# Antibody Fv substitutions against a bacterial four helix bundle protein

The target is a bacterial four helix bundle protein: MANIEIMKQIIRSSGSVGANYIEANEALSKKDFAMRVKICRKEAKESRYWLKLIEVMGEDTEKRRQSLINEATELMKIFGSIVEKVK

The starting Fv, with heavy (HC) and light (LC) chains each numbered sequentially: VH: EVKLEESGGGLVQPGRSMKLSCVASGFTSDDPSINWVRQSPEKGLEWIAQINVLDGDVETYYSDSVKGRFTISRDDSKSSVYLQMKNLRSEDMGIYYCTWGVVTMENWGQGTSVTVSS VL: DVVMTQTPLSLPVSLGDQASISCRSSQSLVNLFGFNQLHWYLQKPGQSPKLLIHRASNRASGVPDRFSGSGSGTDFTLKISRVEAEDLGVYFCSQGLQLPLTFGGGTKLELK

Predicted structure:
């Protein structure tokens, strides 16, 4: 897959995490909240996947990529824990 | 609640090696996320290394100050994470904590003291 | 590296006072996902640090509501509405946005 297509997927999936978390905070029920948080976890996992595939040039950019993977990892674990607590 | 206990600190001569252990308990079979953080009067709190396990992926990260000298590893059968420290320097001296979490350190152990003395 | 600057370095108080501690980062802490990766810890005398606030404003489990965090981007504040004796110690901010993870220099909350 070309790097441009990977970048589009990173932008889409990372934006989806934020959008779905906003919707989760406005949820009217525990079921709706849990569904939204599950989507957040899925999109964070997808963002992490694409970040692991993208090829970058230079040491500073590689450190930034690794930091973003690290951020996505935390979000997956946080959202997973939230889902467990509400079920 | 996750509980962490460090061990393995003590007195070590410059250039020598030391291995720290971190035992985690009160945790379900979730994938571990462990940092090592050290504290000294001169530098305050300083992040050292991280190991994350997520869906079979194991990732490790190191600060530039220890890269190539320190190695973080795990033994899931003992619910343990280790920090192998080689070629120790005086600037490595301090209290070493293991912490639970990726970038938010939700739980901290009691710390183990590392003294590097000639 | 992201530099974290805390002010003041020492904050003398009387019990019952309000206290306010500032933390500034050398760059925005808003991550790709829209969260502020700024965290607060308290280290009581003789103890290891403990999490108080995560992601700027969220209290950790068991943290009293007299603690509140605010701010976004580069400027963050921790407030204690009524200082109690158990609140004394050193407060640290940290950023979780970028490796290496970095901490502020600390703010010592102490009695006058």
């Amino acid at each position: 897959m070309a790097n441009i297509e990977i970048m589009k997927q990173i932008i889409r999936s990372s934006g989806s995490v934020g959008a779905n978390y906003i919707e989760a905070n406005e949820a009217l029920s525990k079921k709706d909240f849990a569904m939204r948080v599950k989507i957040c976890r899925k999109e964070a996992k997808e963002s992490r996947y694409w970040l692991k595939l993208i090829e970058v040039m230079g040491e500073d950019t590689e450190k930034r990529r690794q930091s973003l993977i690290n951020e996505a990892t935390e979000l997956m674990k946080i959202f997973g824990s939230i889902v467990e607590k509400v079920k | 609640e996750v509980k962490l206990e460090e061990s393995g600190g003590g007195l070590v001569q410059p250039g020598r090696s030391m291995k720290l252990s971190c035992v985690a308990s009160g945790f379900t079979s979730d994938d571990p996320s462990i940092n090592w953080v050290r504290q000294s009067p001169e530098k305050g709190l300083e992040w050292i290394a991280q190991i994350n396990v997520l869906d079979g992926d194991v990732e490790t990260y190191y600060s530039d100050s220890v890269k190539g000298r320190f190695t973080i590893s795990r033994d899931d059968s003992k619910s343990s994470v280790y920090l192998q420290m080689k070629n120790l320097r005086s600037e490595d001296m301090g209290i070493y904590y293991c912490t639970w979490g990726v970038v938010t350190m939700e739980n901290w152990g009691q710390g183990t003291s590392v003294t590097v003395s000639s | 590296d992201v530099v974290m600057t805390q002010t003041p370095l020492s904050l003398p108080v009387s019990l019952g006072d309000q206290a306010s501690i500032s933390c500034r980062s050398s760059q925005s802490l808003v991550n790709l996902f829209g969260f502020n990766q700024l965290h607060w810890y308290l280290q009581k005398p003789g103890q290891s640090p403990k999490l108080l606030i995560h992601r700027a404003s969220n209290r950790a489990s068991g943290v009293p509501d007299r603690f509140s965090g605010s701010g976004s981007g580069t400027d963050f504040t921790l407030k204690i509405s009524r200082v109690e004796a158990e609140d004394l110690g050193v407060y640290f901010c940290s950023q979780g946005l970028q490796l290496p993870l970095t901490f502020g220099g600390g703010t010592k909350l102490e009695l006058k």

All structures and binding effects here are computed predictions, not measurements.

## The HC loops and the target's polar surface

The first mutant combines HC D57Y and HC T104K. In CDR-H2, D57 forms salt bridges with target R48 and K52, while T104 in CDR-H3 hydrogen-bonds to target E74. As modeled, the pair appears to impair binding, so the starting Fv remains the best design so far. The mutant cannot be placed reliably on the target. Losing the acid may cost more than a lysine near E74 can repay.

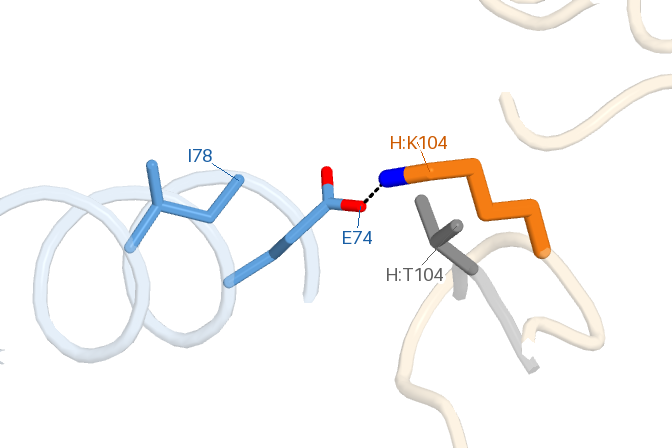
HC T104K beside target E74 and I78, with the old side chain gray, the new one orange and target residues blue. Each close-up shows one of several predicted models, with close polar atoms joined by dashes; a bond that most other predictions lack is treated as absent in the text.

Next come HC L54D and LC L32Y. HC L54 in CDR-H2 rests against target R48, T73, M76 and K77, and LC L32 in CDR-L1 against target S14 and L68. The predicted effect, judged against the best design so far, is a reduction in binding. No dependable placement emerges, but aspartate would give up nonpolar contact and tyrosine may be too bulky.

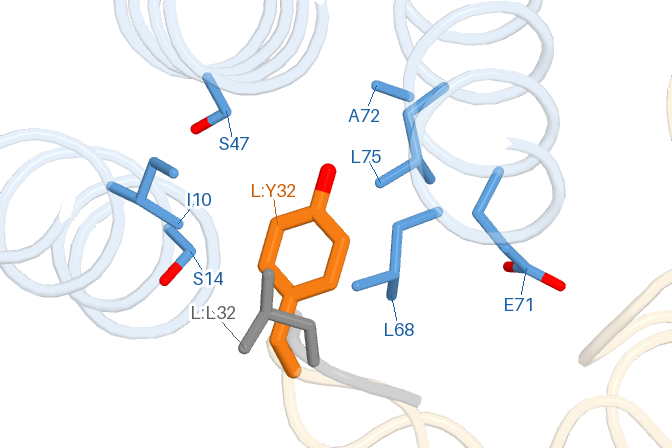
LC L32Y overlaid on the earlier pose, near target I10, S14, L68 and E71.

HC Q50N and HC T104N alter the hydrogen-bond partners of target N70 and E74, respectively. This mutant is predicted to bind less strongly. Its position on the target is uncertain. Both replacements stay polar, so reach or geometry may be the problem.

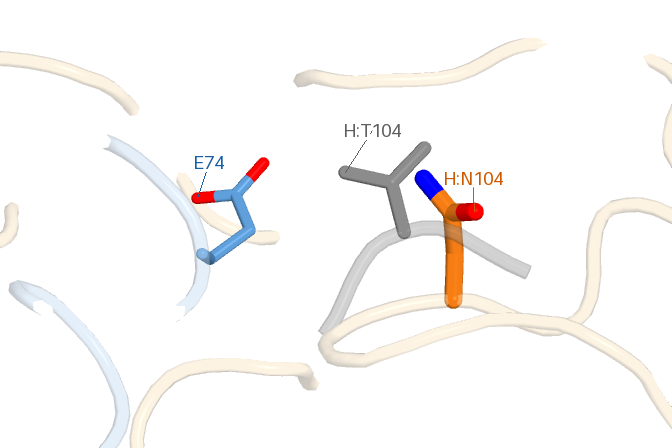
HC T104N beside target E74.

HC Q50H changes the partner of target N70 again, this time with HC E59L, at a glutamate that salt-bridges target R48 and K52. The mutant shows poorer predicted binding, with no trustworthy docking. Leucine cannot pair with those basic residues, a plausible cost, although the histidine may contribute.

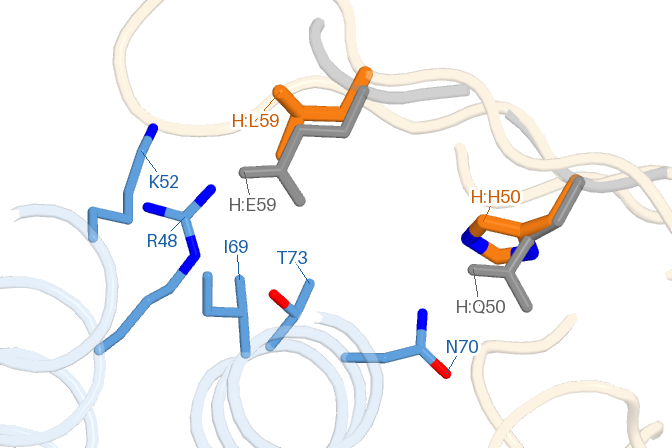
HC E59L and Q50H overlaid on the earlier pose, near target R48, K52 and N70.

## CDR-L1 and the surface around target E71

HC D57G is paired with LC N31I. The aspartate pairs with target R48 and K52, and the CDR-L1 asparagine lies against target E71 and hydrogen-bonds to it. The computed effect is unfavorable. The binding mode is unresolved, but neither new residue can supply the old polar side-chain interaction.

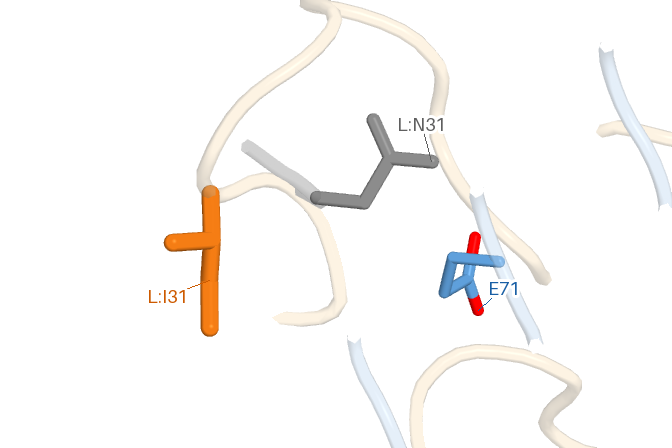
LC N31I overlaid on the earlier pose, beside target E71.

LC N31T changes that same partner of target E71 on its own. In the model it appears to enhance binding, and this becomes the best design so far. Threonine keeps both the hydrogen bond and the close contact with E71.

Elsewhere, LC F33 gains contact with target L68, HC N52 hydrogen-bonds to target K77, and the HC V102 backbone bonds to target E74. The links from HC Q50 to target N70 and HC D64 to target K63 disappear. The branched side chain may seat the loop better while its hydroxyl still satisfies E71.

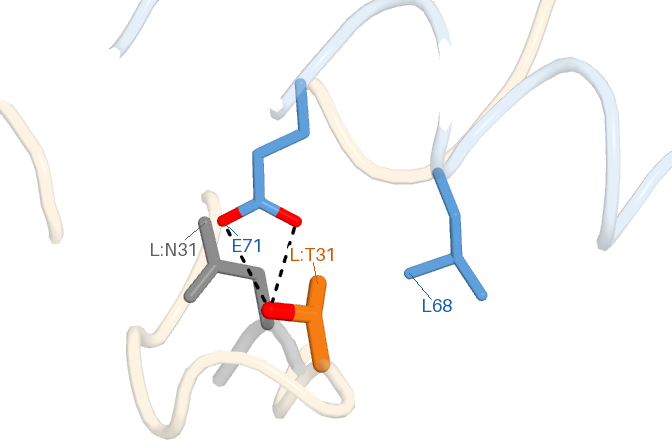
LC N31T beside target L68 and E71.

With LC T31 carried forward, the next substitutions are LC F33L and LC L97F. F33 nestles among target S14, V17, S47, L68, E71, A72 and L75, while L97 in CDR-L3 makes a backbone hydrogen bond to target S67. Against the best design so far, the prediction is a large reduction in binding. No reliable complex emerges, and this mutant alone cannot separate the two effects.

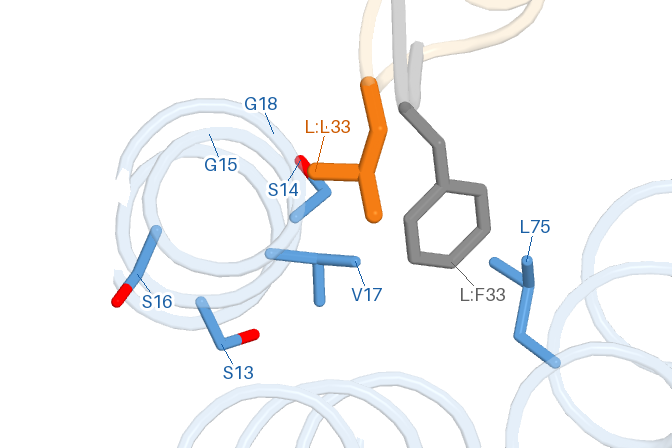
LC F33L overlaid on the earlier pose, near target S14, V17 and L75.

LC F33L is then tried alone, replacing the ring in that same pocket. The mutant is expected to bind less strongly, though the drop is smaller than for the pair. Its placement is also uncertain. Leucine is still hydrophobic, so the pocket probably needs the size and flat shape of phenylalanine.

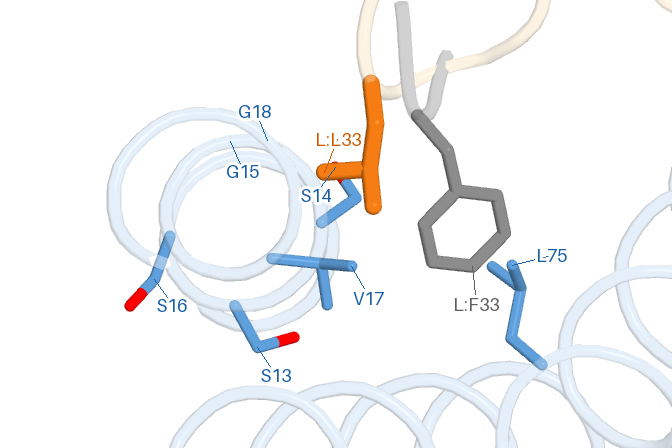
LC F33L alone, overlaid on the earlier pose near target S14, V17 and L75.

## The CDR3 loops and their neighbors

LC L97F returns alongside LC L99Y. L97 has its backbone bond to target S67, and L99 only grazes target K63, S67 and N70. The mutant shows better predicted binding and becomes the best design so far, carrying both substitutions forward.

LC F97 keeps the backbone bond and lies against target R64. LC Y99 meets target Q66 and N70, hydrogen-bonds to N70 and makes a backbone bond to S67. HC N52 switches its hydrogen bond from target K77 to N70, and HC P32 and L54 lose their hold on K77. The larger rings probably cover surface that the leucines could not reach, though neither earns the credit alone.

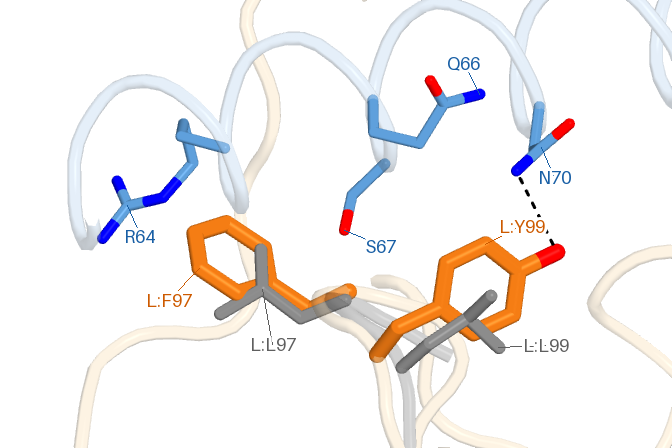
LC L99Y and L97F beside target R64, Q66, S67 and N70.

Next are HC V102E and LC Q37N. V102 in CDR-H3 sits against target N70 and E74, and Q37 in CDR-L1 touches and hydrogen-bonds to target E71. The computed effect is strongly unfavorable, and the Fv finds no convincing placement. A new carboxylate beside E74 could be repelled, while the shorter amide might fall short of E71.

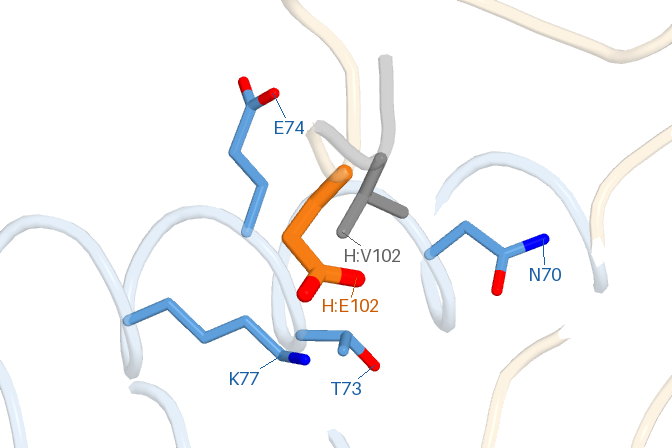
HC V102E overlaid on the earlier pose, near target N70, T73, E74 and K77.

HC P32I is combined with LC L32Y. The CDR-H1 proline only brushes target K77, and the leucine now lightly contacts target I10, S14, G15 and L68. The modeled pair appears to impair binding severely. With no reliable structure, the cause is open: removing proline may loosen its loop, or tyrosine may crowd the target. LC L32Y has now featured in two predicted losses, but never alone.

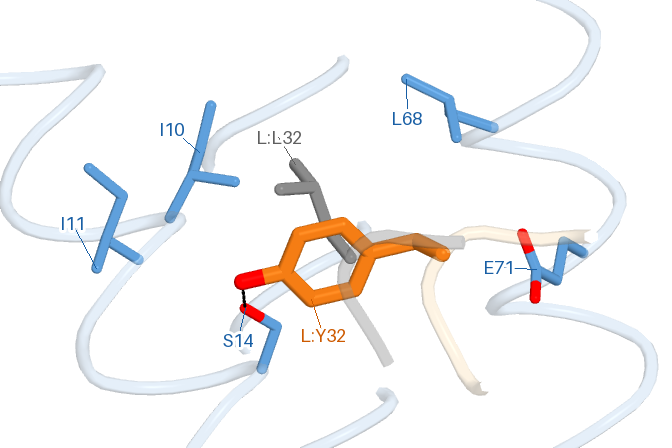
LC L32Y beside target I10, I11, S14, L68 and E71.

HC G101S accompanies another try of LC Q37N. G101 in CDR-H3 has no consistent target contact, whereas Q37 hydrogen-bonds to target E71. The predicted effect is a large improvement, and both substitutions enter the best design so far.

HC S101 still makes no consistent contact, and LC N37 hardly reaches E71, so their own contacts do not explain the gain. Target K77 gains interactions with HC N52, L54 and the V102 backbone but loses its bond to HC S33, while HC Y61 and V102 draw away from target N70. The loops may be settling differently. Since Q37N is tolerated here, HC V102E becomes the likelier cause of the earlier drop.

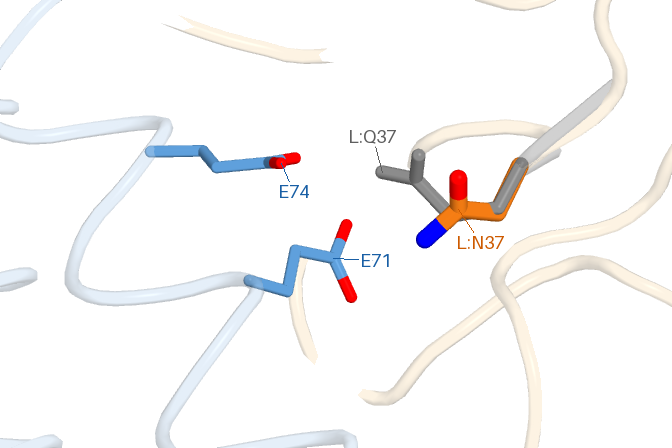
LC Q37N beside target E71 and E74.

## CDR-L3 and target D60 to N70

On this background come LC Q98G and LC Y99I. Q98 hydrogen-bonds to the backbone of target D60 and lies against target R64. Y99 covers target Q66, S67 and N70, with a backbone bond to S67. The mutant is predicted to bind less strongly. G98 only skims R64 and S67, and I99 retains just the backbone bond, so lost side-chain contact is the likely reason.

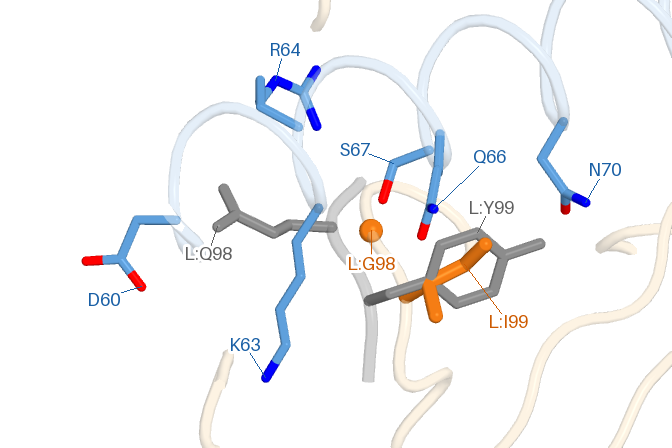
LC Y99I and Q98G near target D60, R64, Q66, S67 and N70.

LC G96S and LC Q98H change a glycine that lightly touches target S67 and the glutamine that meets target D60 and R64. This mutant shows poorer computed binding. S96 has no lasting contact, and H98 loses the D60 bond and only brushes R64 and S67. HC Y61 replaces HC Q50 and N52 as the hydrogen-bond partner of target N70, and HC E59 loses target K52. Histidine may lack glutamine's reach, or serine may disturb the loop.

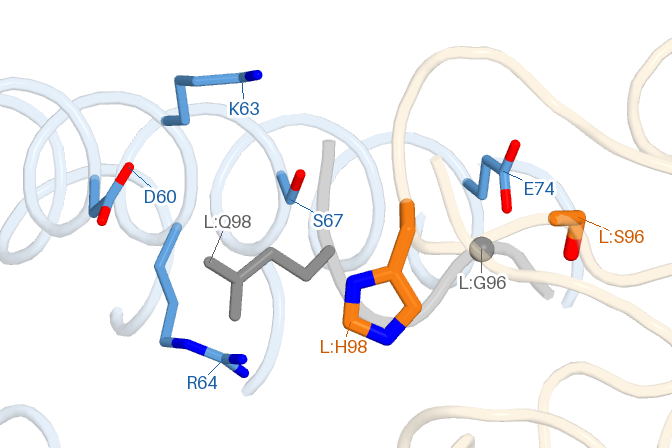
LC Q98H and G96S near target D60, K63, R64 and S67.

LC G96P alone replaces the same glycine at the edge of target S67. Its predicted effect is strongly unfavorable. P96 just grazes target N70, and LC F97 gains contacts with target N70 and E71. HC Q50 loses its bond to N70, and HC Y61 leaves target Q66. These shifts suggest that proline forces a different loop shape where glycine's flexibility is useful.

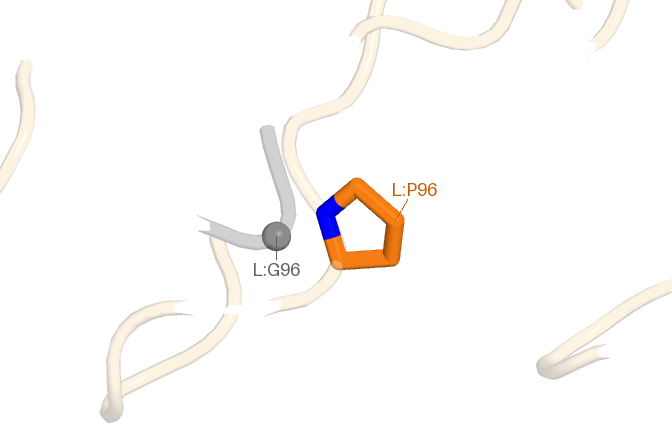
LC G96P with the earlier binder overlaid on the new pose, and no target residue close enough to draw.

LC Q98R alone replaces the glutamine that bonds to the target D60 backbone and lies against target R64. In the model it appears to impair binding sharply. Arginine forms a salt bridge with D60, but also brings positive charge right beside R64. The bond to the D60 backbone goes, as do the contacts of LC F97 with R64 and HC Q50 with target N70. Repulsion and these losses probably outweigh the new ion pair.

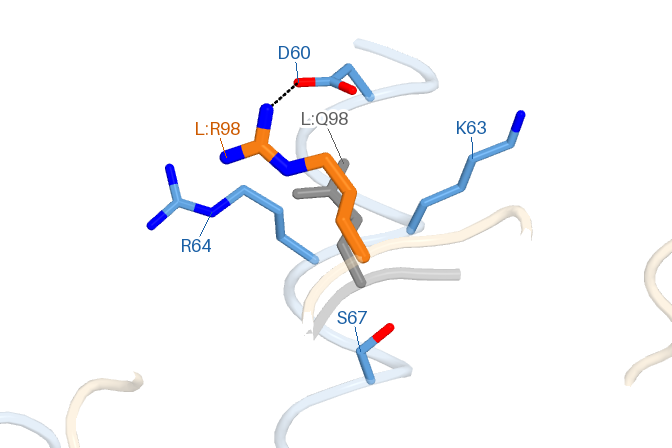
LC Q98R beside target D60, K63, R64 and S67.

## What this target wants from a binder

The overall best design carries HC G101S and LC N31T, Q37N, L97F and L99Y. It has a confidently modeled interface and is predicted to bind far better than the starting Fv.

Its sequence: VH: EVKLEESGGGLVQPGRSMKLSCVASGFTSDDPSINWVRQSPEKGLEWIAQINVLDGDVETYYSDSVKGRFTISRDDSKSSVYLQMKNLRSEDMGIYYCTWSVVTMENWGQGTSVTVSS VL: DVVMTQTPLSLPVSLGDQASISCRSSQSLVTLFGFNNLHWYLQKPGQSPKLLIHRASNRASGVPDRFSGSGSGTDFTLKISRVEAEDLGVYFCSQGFQYPLTFGGGTKLELK

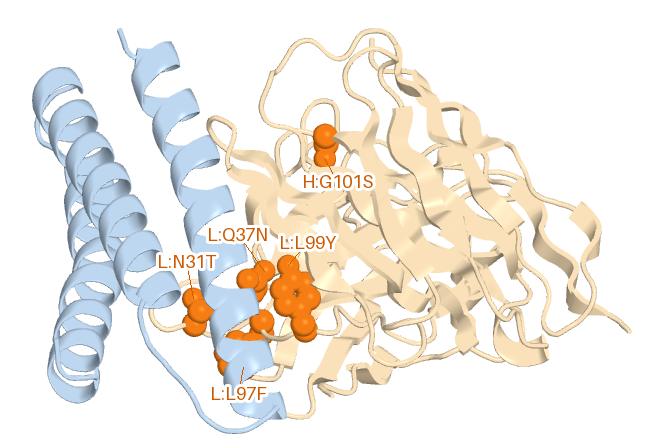
The final complex, with the target pale blue, the binder pale orange and side chains changed from the start as orange spheres.

The predictions favor phenylalanine at LC 33, in the pocket lined by target V17, L68, A72 and L75, and threonine at LC 31 to hydrogen-bond with target E71. Along target R64 to N70, they favor the aromatic pair LC F97 and Y99, with neutral LC Q98 reaching the D60 backbone and flexible LC G96 beside them. HC S101 and LC N37 are favored together, probably for indirect reasons.

The heavy-chain evidence comes from paired substitutions and is less certain. It supports keeping acidic HC D57 and E59 opposite target R48 and K52, nonpolar HC L54 against target M76 and K77, and the hydrogen bonds from HC Q50 to target N70 and HC T104 to target E74.

The clearest things to avoid are leucine at LC 33, proline at LC 96 and arginine at LC 98. An acid at HC 102, near target E74, and tyrosine at LC 32 are also suspect.